Designing a minibinder against a Bacillaceae thioredoxin family protein

The binder covered a patch of a thioredoxin family protein from Bacillaceae, formed mainly by the beginning of a helix and a nearby loop bearing an exposed phenylalanine. All structures and changes in binding described here were a computational model's predictions, and none was observed in an experiment.

Target sequence: MSIHNIHTTSDLNEFVEKHHVALVYLSKENCSVCHALWPKVEEQLIHYPFISTAYVHLDDAEAVPSQYEVFTVPTILIFVKGREWYRASRFIRMEELQRQFEQLKKA

Starting binder sequence: WDYFYYEEYYAYGSPRAFRRFLRRFLRELRRRGYRGEAYYYLLRLYRKIERGEYSEEDLEEAYLLVYLIVNN

Predicted structure:
Amino acid sequence: MSIHNIHTTSDLNEFVEKHHVALVYLSKENCSVCHALWPKVEEQLIHYPFISTAYVHLDDAEAVPSQYEVFTVPTILIFVKGREWYRASRFIRMEELQRQFEQLKKA
Amino acid sequence: WDYFYYEEYYAYGSPRAFRRFLRRFLRELRRRGYRGEAYYYLLRLYRKIERGEYSEEDLEEAYLLVYLIVNN
Repeated sequence: MSIHNIHTTSDLNEFVEKHHVALVYLSKENCSVCHALWPKVEEQLIHYPFISTAYVHLDDAEAVPSQYEVFTVPTILIFVKGREWYRASRFIRMEELQRQFEQLKKA
Repeated sequence: WDYFYYEEYYAYGSPRAFRRFLRRFLRELRRRGYRGEAYYYLLRLYRKIERGEYSEEDLEEAYLLVYLIVNN
């Protein structure tokens, strides 16, 4: 599993269109919750190698929030064939996220 | 622990009451041997709050870290 570090809106748009199942993790450098949650997400993703994962550094990608209608961090978006499948913000439960990953196995 | 009360401390309590809750919560985490990254971020925020050097955003971040620990 490789994590794509994304610093521009253009690269995010390309990532979402290129990958069959794409998870997008939206973060800011000054977001302790983002940094505390990420290791838990990363650990789960090890078990789902078919999910292509982008870590988006919003400090560098100012147009992303408006284009993807993201108002808070951390936010997780999941796209399937370029279409939004799922999103979660702020109050993220790993058990719910894992259920989404399991559903995506059968997609 | 009494994790369902943390919402009440944050929503209805004073910043001082929330600070006292955070101190007890961090102590309980230590007693349980919790050493996740969220613990260390919360401890640093708690120290900032204890010194009176905090914003409303710091309080919200501390609350979200508590939520993350309790629910994950």

At the start, the binder's third helix met target Ser32, His35 and Ala36. Its fourth helix ran across target residues from Ser32 to Lys40 and reached the loop around Phe91. Each mutant was made from the running best, initially this design, and compared with it.

The first mutant changed binder Tyr41 to Leu. The tyrosine, in the third helix, rested against target Ser32, His35 and Ala36. In terms of predicted binding, the edit made the binder inferior to the running best. The mutant could not be placed on the target with confidence, perhaps because leucine lacked the broad, flat face of a ring.

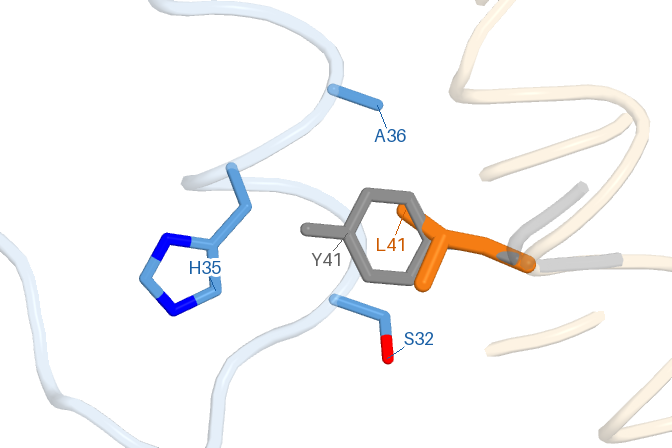
Binder Tyr41 to Leu beside target Ser32, His35 and Ala36, with the old side chain gray, the new one orange and target residues blue. These views use one predicted model apiece and draw its polar contacts as dashes; some don't hold up in repeat predictions, and the text doesn't count them.

At the binder's C-terminus, Asn72 was changed to Gln. The asparagine touched target Lys40 and Met94 and hydrogen-bonded to the backbone of Ile92 and Met94. Against the running best, the mutant likely lost on binding. No reliable pose emerged. Backbone hydrogen bonds demand precise geometry, and the extra methylene may have carried the amide too far.

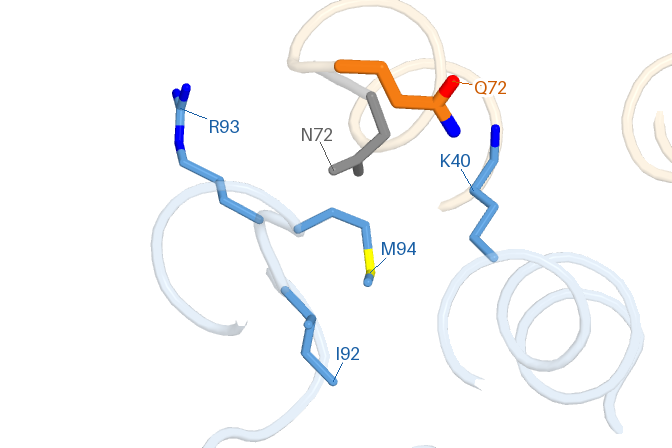
Binder Asn72 to Gln, overlaid on the earlier pose, near target Lys40, Ile92, Arg93 and Met94.

The next edit was Gly36 to Glu, in a binder loop where the glycine made no lasting contact with the target. With it, the model predicted tighter binding. The glutamate formed a salt bridge with target Lys40, and this pairing of opposite charges probably explained the gain. The edit was carried forward.

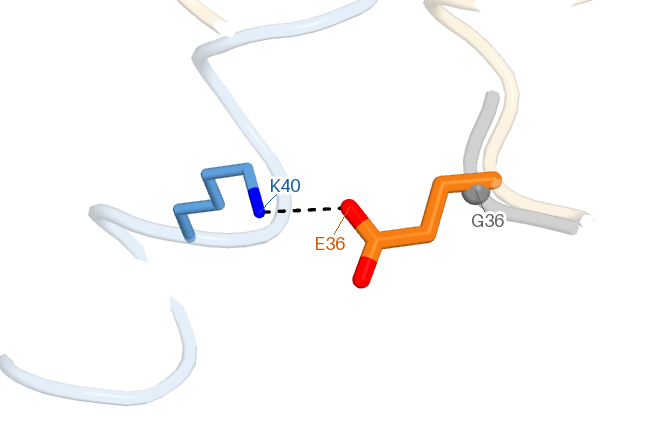
Binder Gly36 to Glu with target Lys40.

Binder Leu45, a third-helix residue with no steady hold on the target, was changed to His. For this mutant, predicted binding improved greatly. The histidine lay against target Ser32 and hydrogen-bonded to it, while binder Glu61 gave up its bond to the serine's side chain. An imidazole can both cover a small residue and pair with its hydroxyl, which plausibly made it a good partner. His45 joined the running best.

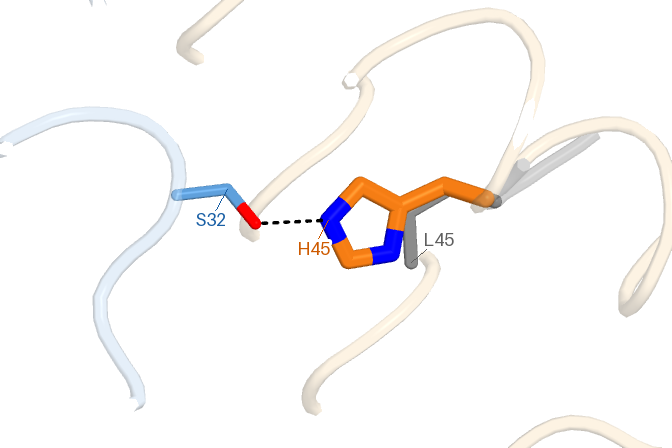
Binder Leu45 to His with target Ser32.

Further along that helix, Glu50 was changed to Arg. The glutamate had no regular partner on the target. Incorporating the edit left predicted affinity about the same. Binder Glu61 recovered its bond to target Ser32, but the arginine stayed out of contact, which was probably why reversing the charge mattered little. Glu50 was retained.

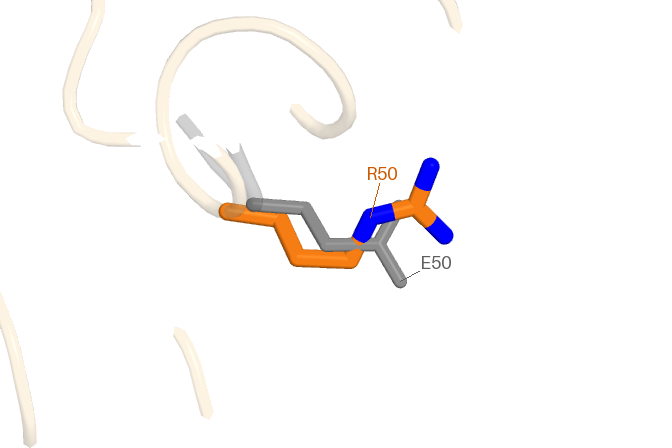
Binder Glu50 to Arg, with no target residue near enough to draw.

In the binder's fourth helix, Leu68 was changed to Trp. The leucine nestled against target Ala36, Leu37 and Lys40. The edit made the binder bind much worse in the model. Tryptophan kept Leu37 and Lys40 and reached Met94 but lost Ala36, and binder Asn72 came away from Lys40. The indole was presumably too bulky for a spot that leucine fitted closely.

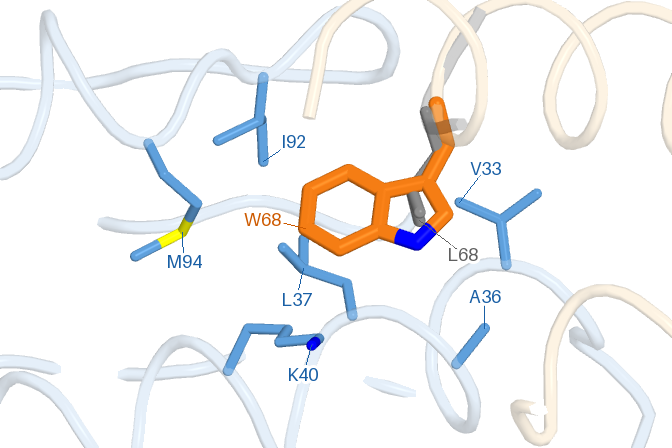
Binder Leu68 to Trp among target Val33, Ala36, Leu37, Lys40, Ile92 and Met94.

Another mutant changed binder Tyr41 to Trp. In the running best, the tyrosine touched target Ser32 and His35. For binding the target, this mutant was predicted to be on par with the running best. Tryptophan covered the same residues, and binder Glu61 regained its bond to Ser32. One aromatic ring apparently stood in for another, and Tyr41 stayed.

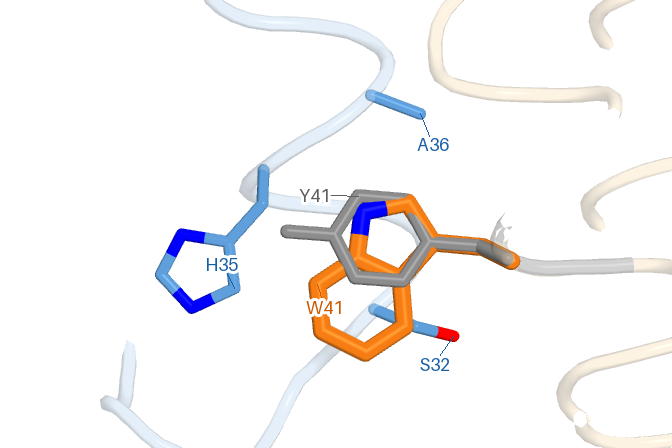
Binder Tyr41 to Trp beside target Ser32, His35 and Ala36.

Binder Tyr67, which leaned from the fourth helix onto target Phe91 and Arg93, was changed to Phe. Against the running best, the mutant roughly tied on computed binding. Phenylalanine kept those contacts and also touched Ile92. This suggested that the ring mattered more than the hydroxyl. The edit was not adopted.

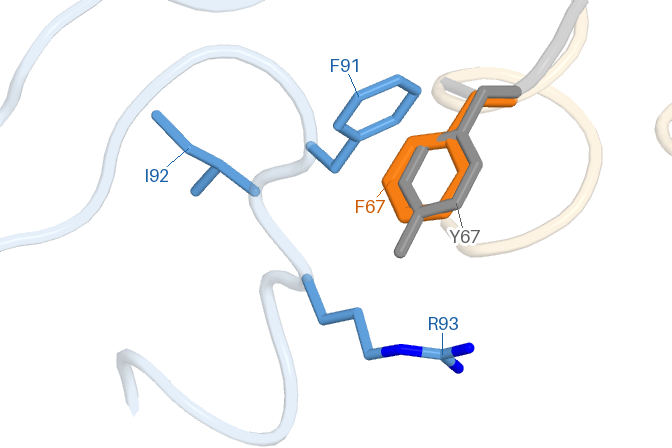
Binder Tyr67 to Phe beside target Phe91, Ile92 and Arg93.

Binder His45, which covered target Ser32 and hydrogen-bonded to it, was then changed to Asn. The predicted result was looser binding. Asparagine made no steady target contact, and binder Glu61 regained the Ser32 side chain but lost a bond to the backbone of target Val33. Polarity alone seemed insufficient, since the smaller amide probably lacked histidine's reach.

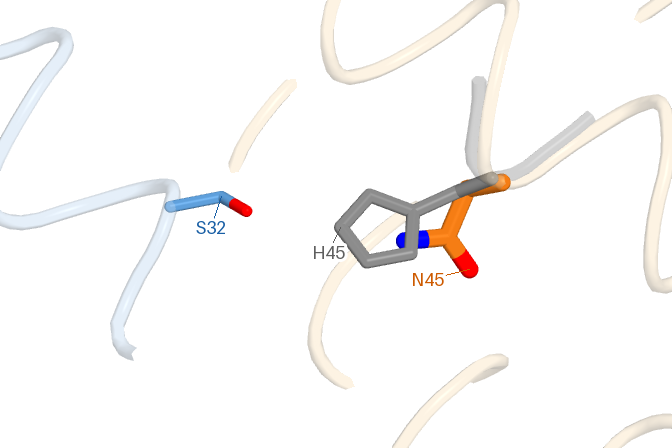
Binder His45 to Asn with target Ser32.

The next mutant changed binder Tyr67 to Gln, replacing the ring that lay on target Phe91 and Arg93. Binding to the target probably deteriorated, according to the model. Glutamine touched only Phe91, and although binder Asn71 settled against Arg93, that did not compensate. A flexible polar chain was likely a poor substitute for a flat surface.

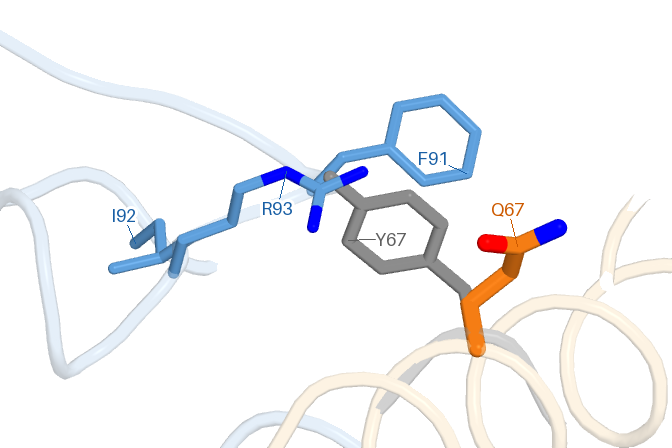
Binder Tyr67 to Gln beside target Phe91, Ile92 and Arg93.

In the binder's third helix, Ala38 was changed to Leu. The alanine only grazed target Ala36. Incorporating the edit sharply reduced predicted affinity. Leucine pressed against target Ala36 and Lys40, and binder Tyr41, Glu61 and Asn72 picked up contacts. However, binder Leu68 lost Ala36, Tyr67 lost Arg93, and Glu61 lost its bond to the Val33 backbone. The larger side chain seemed to act as a wedge, disturbing contacts worth more than those it added.

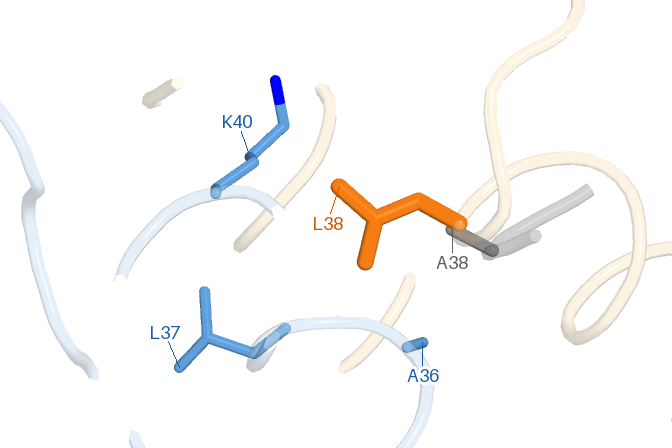
Binder Ala38 to Leu near target Ala36, Leu37 and Lys40.

Binder Tyr41, still lying on target Ser32 and His35, was changed to Ile. The edit was predicted to make the binder bind far worse. Isoleucine touched both residues and Ala36 as well, so the contacts did not explain the drop. Together with the leucine and tryptophan mutants, it suggested that this position needed an aromatic ring.

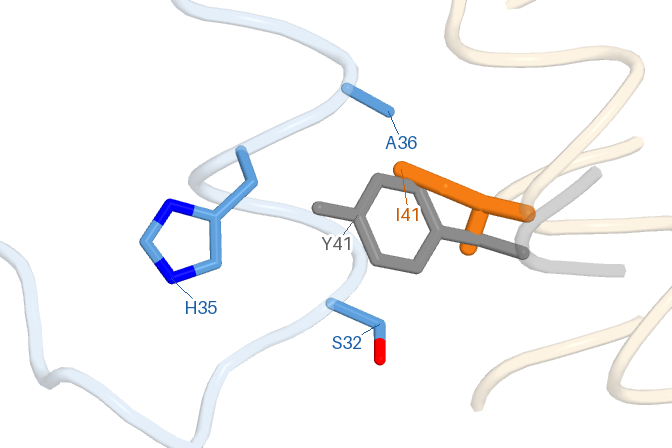
Binder Tyr41 to Ile beside target Ser32, His35 and Ala36.

Binder Tyr67 was also changed to Met, again at its contact with target Phe91 and Arg93. In modelled binding, this mutant was inferior to the running best. Like glutamine, methionine held only Phe91, leaving binder Asn71 to lean on Arg93. A nonpolar chain without a ring apparently could not span the target loop either.

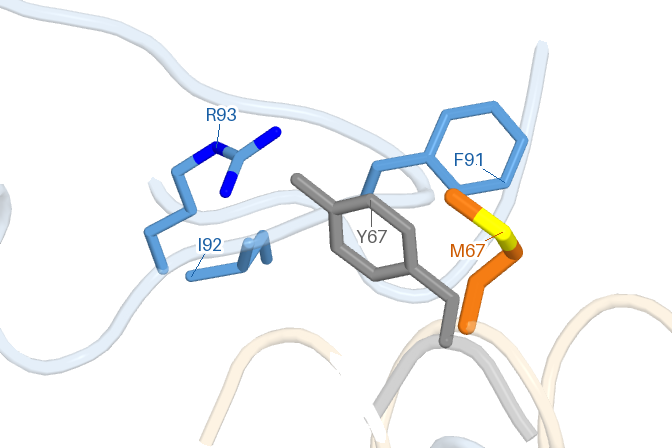
Binder Tyr67 to Met beside target Phe91, Ile92 and Arg93.

A further mutant changed binder Tyr67 to Trp, at the same site over target Phe91 and Arg93. Against the running best, it likely won on binding. Tryptophan lay across Phe91, Ile92 and Arg93. Phenylalanine had reached those same residues without a gain, so the benefit may have come from the indole's wider face. Trp67 was carried forward.

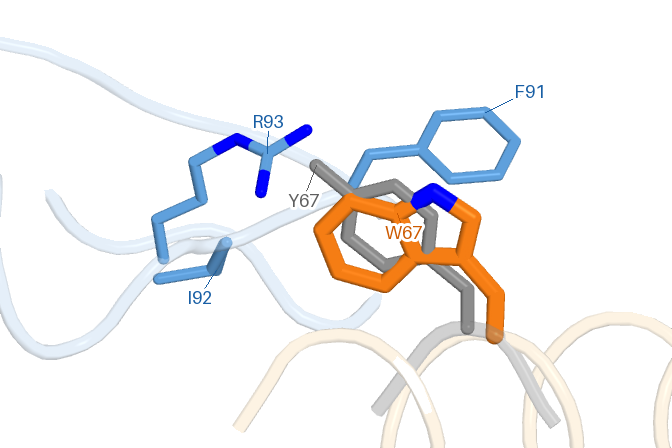
Binder Tyr67 to Trp beside target Phe91, Ile92 and Arg93.

At the binder's N-terminus, Trp1 was changed to Phe. The tryptophan had no persistent contact with the target. Predicted binding held steady. Phenylalanine made none either, consistent with a position outside the interface, and Trp1 remained.

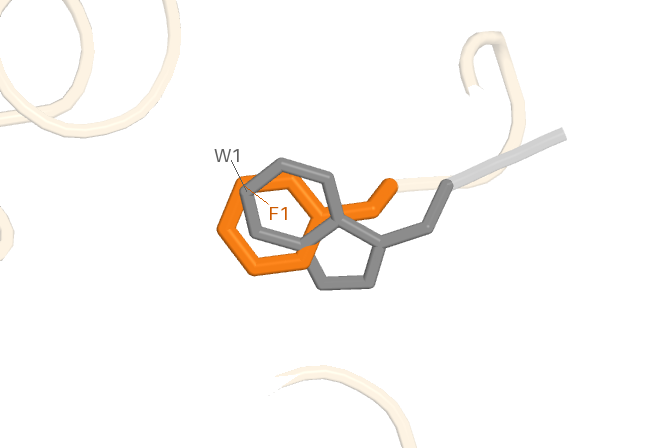
Binder Trp1 to Phe, with no target residue within drawing range.

In the nearby binder loop, Tyr5, which did not steadily touch the target, was changed to Asp. For this mutant, computed binding was essentially unchanged. Aspartate found no partner, so its charge presumably had little to act on. The edit was not kept.

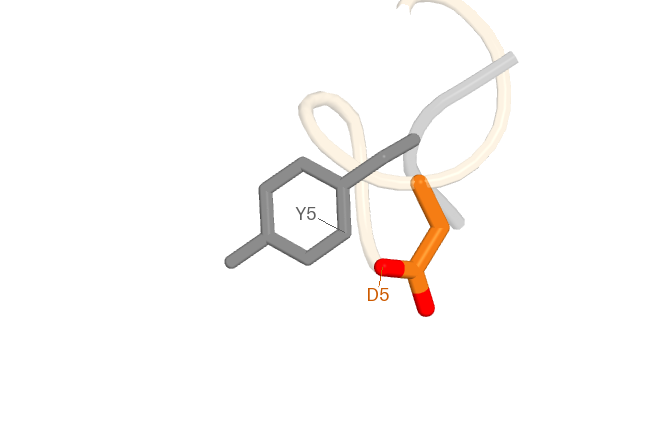
Binder Tyr5 to Asp, with no target residue close enough to show.

The best design overall combined Gly36 to Glu, Leu45 to His and Tyr67 to Trp. It had a confidently modelled interface and was predicted to bind far better than the starting design.

Final binder sequence: WDYFYYEEYYAYGSPRAFRRFLRRFLRELRRRGYREEAYYYLLRHYRKIERGEYSEEDLEEAYLLVWLIVNN

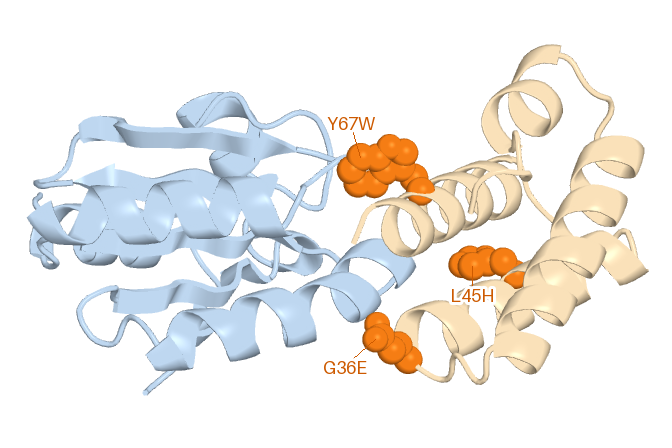
The final complex, with the target pale blue, the binder pale orange and the side chains changed from the start as orange spheres.

Along the target's helix, the predictions favored histidine at binder position 45 to hydrogen-bond with Ser32, tyrosine or tryptophan at 41 over Ser32 and His35, leucine at 68 against Ala36, Leu37 and Lys40, and glutamate at 36 to pair with Lys40. On the target's loop, they favored a ring at binder position 67, best of all tryptophan, across Phe91 to Arg93, and asparagine at 72 to bond with the backbone of Ile92 and Met94.

Other binder residues supported the modelled interface but were never varied. Tyr63, Leu64 and Leu65 together covered target Phe91 and Val33, while Glu57, Glu61 and Asn71 hydrogen-bonded to target Asn30, the Ser32 and Val33 backbone, and Arg93, respectively. The predictions disfavored extra bulk at binder positions 38 and 68, losing the ring at 41 or 67, a shorter amide at 45 and a longer one at 72. The edits tried away from the interface offered no predicted benefit.